Biochemist: The binder covers a patch of strands and loops on a bacterial putative restriction endonuclease domain-containing protein.

The target sequence is MSTTTAPASTKSRTPTADDLIAMPDDGVRRELIRGELRETPMTRRNRSHSGVEANIAYLLKGWLDRQPEPRGRVHSGEAGFRIRQEPETFVGIDVAYAPPELIAATDPGRPYYDGPPALAVEILSPSDTHEDLVEKIALYLEAGVVVWEVDPDFRTIRVHRPGEEPVMHNVRQRLGGDPYLPGFDESVSRFFE

The starting minibinder, 80 residues long, is SVEEELEYYLKKAEKLKDKFLENDDDDDDEDEEIRKEMRKVRKKLIKIFDENIGDHNSSKSWYIFDKFRYLYKFIVDNDR

A model of the two together, with the target as the first chain:
């Protein structure tokens, strides 16, 4: 007797990062937060957000070009990271540094990184809620990720490191990257030019 | 002092939040006036931070700054 068994629980299977990647582009941002699908409308970035994103990517890439091999990669534009598998957590990150070990650990055919970055940069926009930001930062810290919380309105960077109190920087200060971005050192004002 | 000046603007922001919460959801003109006032307060507070906060990197000054950012975004970024 050959039957297809489809218990009710399997019909509501939690989507995976691969499921999200396979979906057509319909103007909806999809993430997995602790196994739960989160859908938000994709909106056009205002020019302040996009300008700050470009500045940060440029400064990080400049730093990267000065590093000895092997080198990681700097990404912008909501690069996908599966930062945790159980429960599955898959996020897009504004700007990220993927270290060489993450590149080596990711299947070359996979369009997203299978592990956390060394640095996640989150640039605040009017569509972000405080609660969503706090939740996302907690996910990063649990995964050992350093977070730059960047506020274009106030021209500040709040640095979150796992196990440490966050530290705020303004345009009159410099931001160093030791030890997670060895030798990175830039005036904060350059982030917001 | 710098901290006293920051507290003054934080209190102004708190009053603007109270006024924003009291508004009828259908009163878009009043909401926008409150947002304009909050943007004025933000301009003053940013100037204080840009000129002093490296010199006043106290936990109290950062606490005031964080509370103000939350109040500002609640009013200015809140679509209703």
């Amino acid at each position: 007797m050959s039957t297809t068994t489809a218990p009710a629980s399997t019909k509501s299977r939690t989507p995976t990062a691969d499921d999200l990647i396979a979906m057509p582009d319909d103007g909806v941002r999809r993430e997995l937060i602790r196994g739960e699908l989160r859908e938000t409308p994709m909106t056009r970035r205002n020019r302040s957000h996009s300008g700050v994103e470009a500045n940060i990517a440029y400064l990080l890439k400049g730093w990267l070009d000065r590093q000895p091999e092997p080198r990681g990669r700097v990404h912008s534009g909501e690069a996908g990271f599966r930062i945790r598998q159980e429960p599955e957590t898959f996020v897009g990150i504004d700007v990220a540094y993927a270290p060489p070990e993450l590149i080596a650990a990711t299947d070359p055919g996979r369009p997203y990184y299978d592990g956390p970055p060394a640095l996640a940069v989150e640039i605040l926009s009017p569509s972000d809620t405080h609660e969503d930001l706090v939740e996302k930062i907690a996910l990063y810290l649990e995964a050992g990720v350093v977070v730059w919380e960047v506020d274009p309105d106030f021209r500040t960077i709040r640095v979150h490191r796992p196990g440490e109190e966050p530290v705020m920087h303004n345009v009159r200060q410099r931001l160093g990257g030791d030890p997670y971005l060895p030798g990175f050192d830039e005036s904060v004002s350059r982030f917001f030019e | 002092s710098v901290e006293e000046e920051l507290e003054y603007y934080l209190k102004k922001a708190e009053k603007l939040k109270d006024k924003f919460l009291e508004n009828d959801d259908d009163d878009d003109d009043e909401d926008e006036e409150i947002r304009k006032e909050m943007r004025k307060v933000r301009k003053k507070l940013i100037k204080i931070f840009d000129e002093n906060i490296g010199d006043h990197n106290s936990s109290k000054s950062w606490y005031i700054f964080d509370k103000f950012r939350y109040l500002y975004k609640f009013i200015v970024d809140n679509d209703r």

What is that surface like?

Structural biologist: It mixes hydrophobic side chains, including Phe154 and Met168, with charged ones, including Glu149, Asp151, Asp153 and Arg158. Every structure and outcome here is computed, not measured.

Biochemist: What happens with tyrosine in place of the binder's Asp77?

Structural biologist: That loop aspartate touches target Pro126, close to target Asp153. The change is expected to enhance affinity, making this the parent for the next round. Tyrosine keeps Pro126 and hydrogen-bonds to Asp153, probably turning repulsion into attraction.

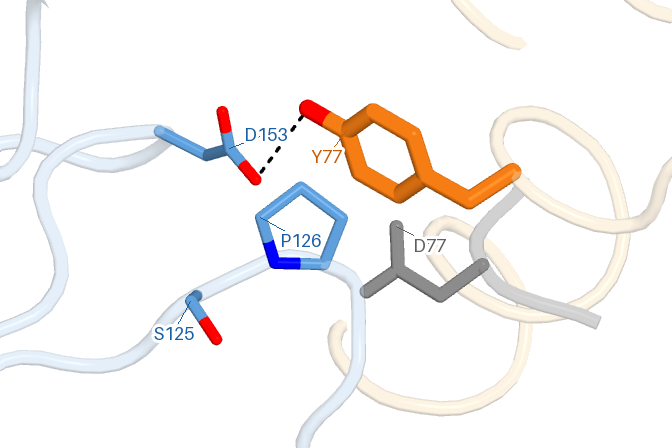
Tyrosine (orange) in place of Asp77 (gray), with target Pro126 and Asp153 (blue). These views use one predicted model apiece and draw its polar contacts as dashes; only those that persist from model to model count as bonds in the text.

Biochemist: And leucine in place of Tyr72, in helix 3?

Structural biologist: The tyrosine rests against target Phe154. The prediction hardly moves, so the parent stays. Leucine only grazes target Asp153, but a new salt bridge from binder Arg42 to Asp153 may compensate.

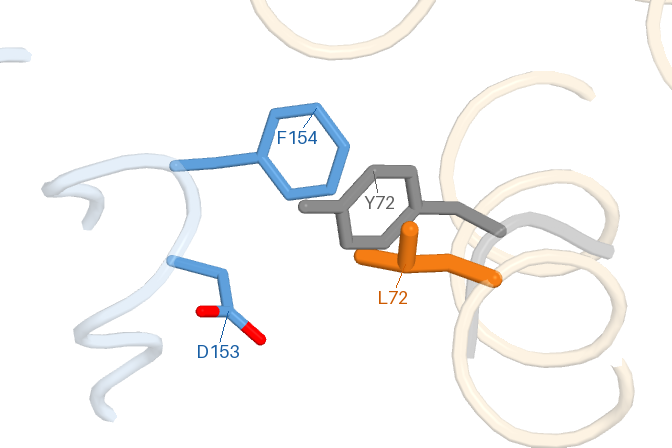
Leucine in place of Tyr72, with target Asp153 and Phe154.

Biochemist: Methionine in place of Arg69, on the same helix?

Structural biologist: The arginine forms salt bridges with target Glu149 and Asp151 and touches Leu124 and Phe154. Methionine scores level with the parent and is not kept. It meets target Asp151, Phe154 and Met168; that packing, plus less repulsion from Arg158, may offset the lost bridges.

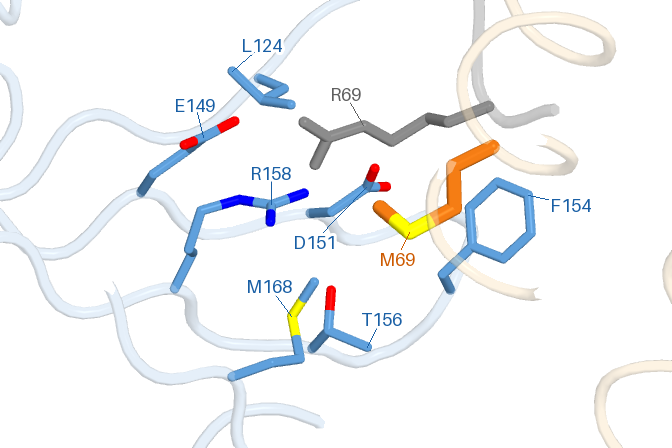
Methionine in place of Arg69, with target Glu149, Asp151, Phe154 and Met168.

Biochemist: What about tryptophan in place of Tyr77?

Structural biologist: The tyrosine contacts target Pro126 and Asp153. Predicted binding is similar, so tyrosine remains. Tryptophan lies along target Leu124, Ser125 and Pro126 and still hydrogen-bonds to Asp153, apparently doing the same job.

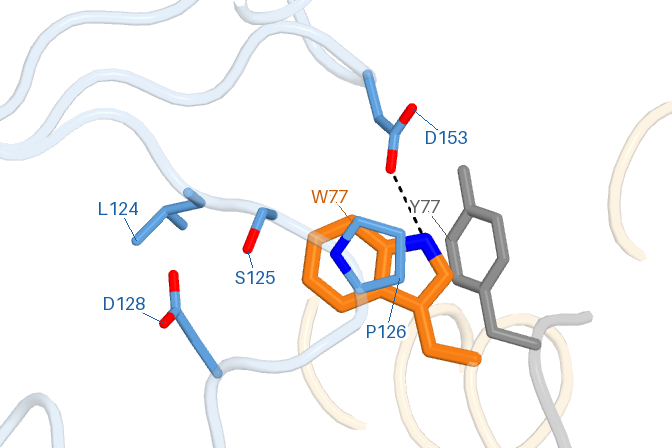
Tryptophan in place of Tyr77, with target Leu124, Pro126 and Asp153.

Biochemist: Tryptophan in place of Asp66, in helix 3?

Structural biologist: The aspartate pairs with target Arg158. The modelled interface deteriorates, and the change is dropped. Tryptophan reaches target Leu124, His130 and their neighbours, but the binder shifts and its Arg69 loses target Glu149. Added bulk and lost salt bridges are plausible causes.

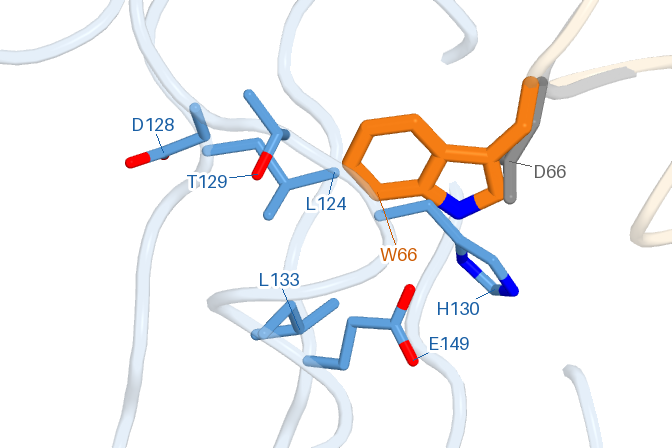
Tryptophan in place of Asp66, with the old binder overlaid on the new pose beside target Leu124, His130 and Leu133.

Biochemist: How does glutamate fare in place of Arg42, in helix 2?

Structural biologist: The arginine touches target Phe154 and hydrogen-bonds to the Asp153 backbone. Glutamate is predicted to bind worse, so arginine stays. Only the Phe154 contact survives, and another acid near Asp153 is probably unwelcome.

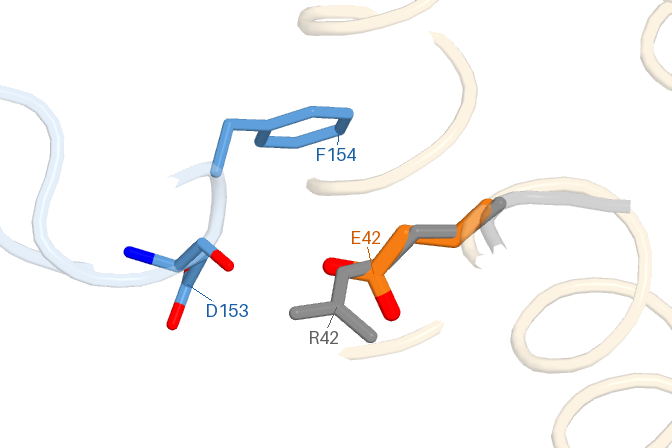
Glutamate in place of Arg42, with target Asp153 and Phe154.

Biochemist: Histidine in place of Trp62, in helix 3?

Structural biologist: The tryptophan covers target Arg158, Pro166, Val167 and Met168. Histidine comes out far ahead in the prediction and enters the parent. It gives up Val167 but hydrogen-bonds to Arg158, while binder His56 settles against Met168. A smaller, polar ring seems to suit this partly charged spot.

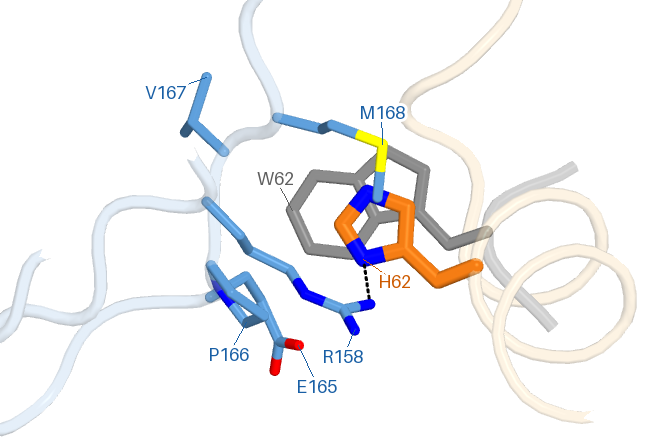
Histidine in place of Trp62, with target Arg158, Pro166 and Met168.

Biochemist: And asparagine in place of Phe65, a turn along?

Structural biologist: That ring sits against target Phe154, Thr156 and Met168. The change is expected to reduce affinity and is discarded. Asparagine retains Met168 and hydrogen-bonds to target Arg158, while binder His62 loses its own bond there. Reduced hydrophobic packing is the likely cost.

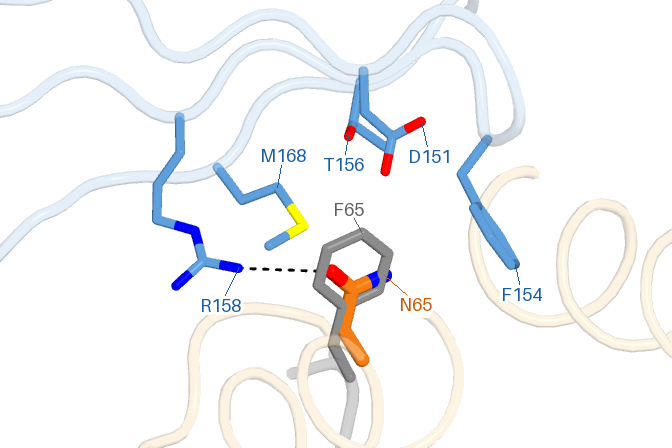
Asparagine in place of Phe65, with target Phe154, Arg158 and Met168.

Biochemist: Lysine in place of Arg69?

Structural biologist: The arginine bridges target Glu149 and Asp151. Lysine scores far below the parent, which stands. It keeps target Asp151 and Phe154 but loses Glu149 and Leu124, so it may suffer the repulsion from Arg158 with less compensation.

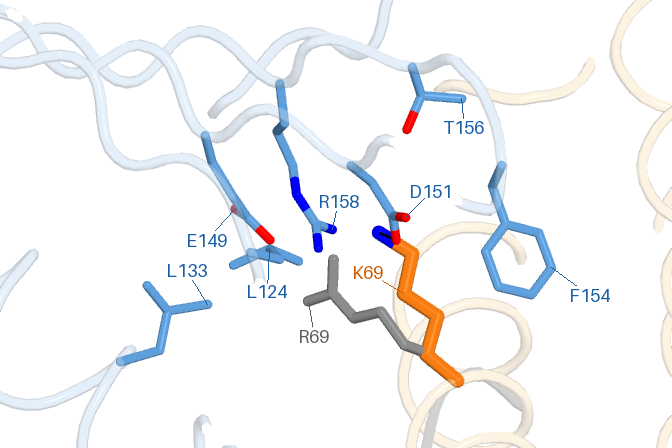
Lysine in place of Arg69, with target Glu149, Asp151 and Arg158.

Biochemist: What of valine in place of Tyr77?

Structural biologist: The tyrosine spans target Pro126 and Asp153. Valine is predicted to bind much worse and is set aside. It touches only Pro126, presumably lacking the reach and hydrogen-bonding group that tyrosine and tryptophan offer Asp153.

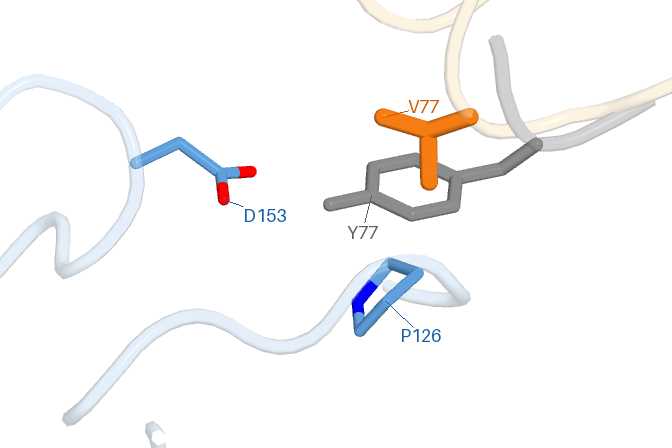
Valine in place of Tyr77, with target Pro126 and Asp153.

Biochemist: Phenylalanine in place of Arg69?

Structural biologist: Besides its salt bridges, the arginine contacts target Leu124 and Phe154. The modelled interface deteriorates sharply, so arginine remains. Phenylalanine touches only Leu124, and binder Phe65 and Tyr72 both lose Phe154. Perhaps a rigid ring disrupts packing where flexible methionine can adapt.

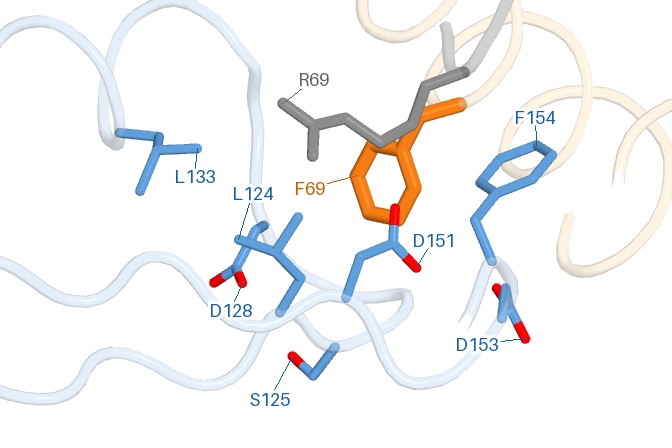
Phenylalanine in place of Arg69, with target Leu124, Asp151 and Phe154.

Biochemist: And arginine in place of Phe65?

Structural biologist: The phenylalanine lies on target Phe154, Thr156 and Met168. Arginine comes out far behind in the prediction and is dropped. It pairs with target Glu149 and Asp151 but abandons Met168, while binder Arg69 loses Glu149. The arginines probably compete, at the expense of hydrophobic contact.

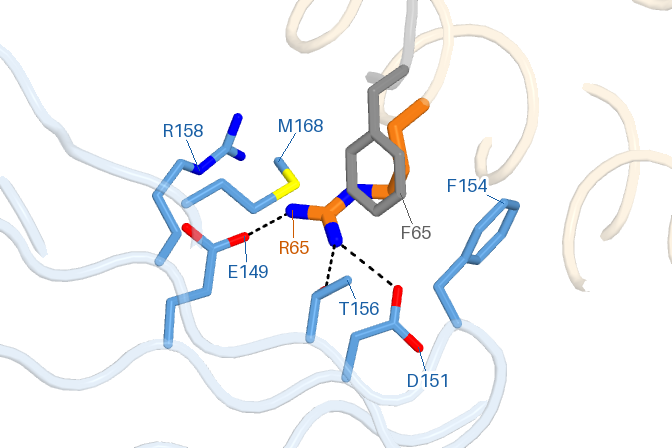
Arginine in place of Phe65, with target Glu149, Asp151 and Met168.

Biochemist: Methionine in place of Tyr70, in helix 3?

Structural biologist: In this parent, the tyrosine has no consistent target partner. The modelled interface improves, and the change carries forward. Methionine leans on target His130, and binder His62 gains target Val167. The flexible chain may fit beside His130 more easily.

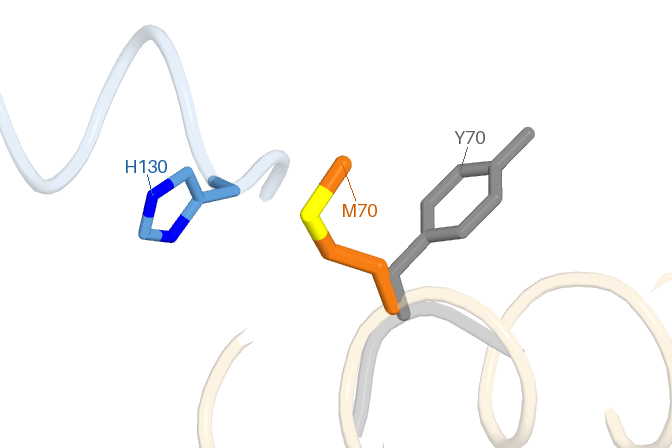
Methionine in place of Tyr70, with target His130.

Biochemist: How about histidine in place of Arg42?

Structural biologist: The arginine still engages target Phe154 and the Asp153 backbone. Histidine scores below the parent and is not adopted. It preserves both contacts, so they don't explain the result. Elsewhere, binder Tyr72 loses target Phe154 and binder His56 loses a hydrogen bond to target Met168, which may contribute.

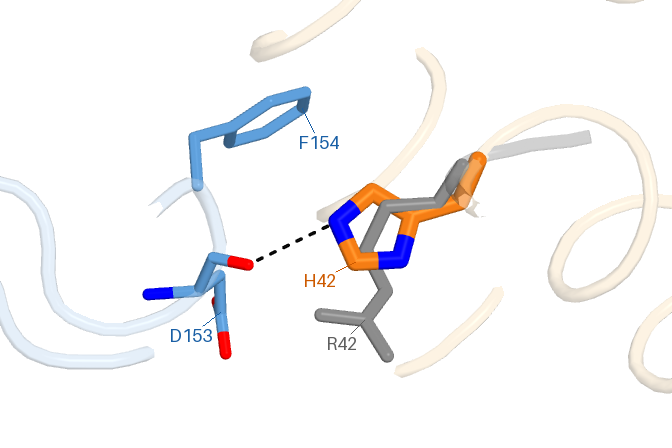
Histidine in place of Arg42, with target Asp153 and Phe154.

Biochemist: Asparagine in place of Asp50, in helix 2?

Structural biologist: The aspartate forms a salt bridge with target Arg155. Expected affinity is about the same, so the parent stays. Asparagine touches target Arg172 instead, suggesting the bridge is dispensable.

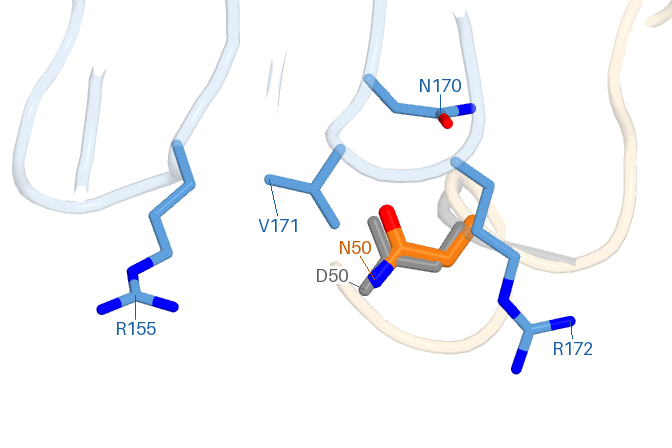
Asparagine in place of Asp50, with target Arg155 and Arg172.

Biochemist: Which design leads overall?

Structural biologist: The one with histidine in place of Trp62, methionine in place of Tyr70 and tyrosine in place of Asp77. It is predicted to bind far better than the start, with a confidently modelled interface.

Its sequence is SVEEELEYYLKKAEKLKDKFLENDDDDDDEDEEIRKEMRKVRKKLIKIFDENIGDHNSSKSHYIFDKFRMLYKFIVYNDR

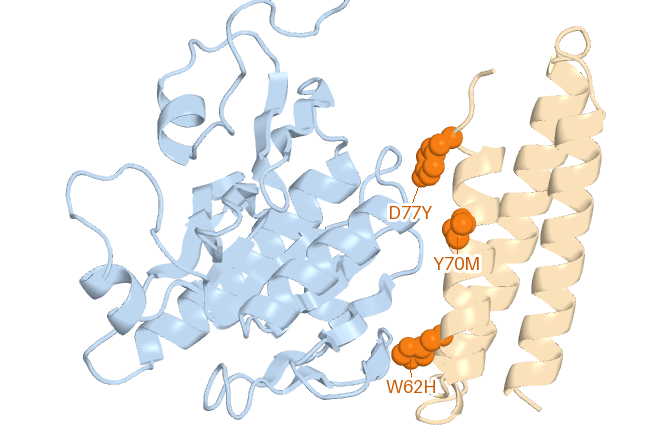
The final complex, with the target pale blue, the binder pale orange and the changed side chains as orange spheres.

Biochemist: So what does this target want from a binder?

Structural biologist: The predictions favor hydrophobic cover over target Phe154 and Met168, notably from binder Phe65, with polar partners around it. They prefer a small hydrogen-bonding ring at binder position 62 beside target Arg158, methionine at 70 against target His130, and a large aromatic at 77 that can hydrogen-bond to target Asp153. Arginine suits binder positions 42 and 69, although methionine holds level at 69 in an earlier parent. Positions 50 and 72 tolerate the changes tried.

On the binder, the predictions argue against polar or charged replacements for Phe65, tryptophan in place of Asp66, lysine or phenylalanine at 69, glutamate or histidine at 42, and short side chains at 77.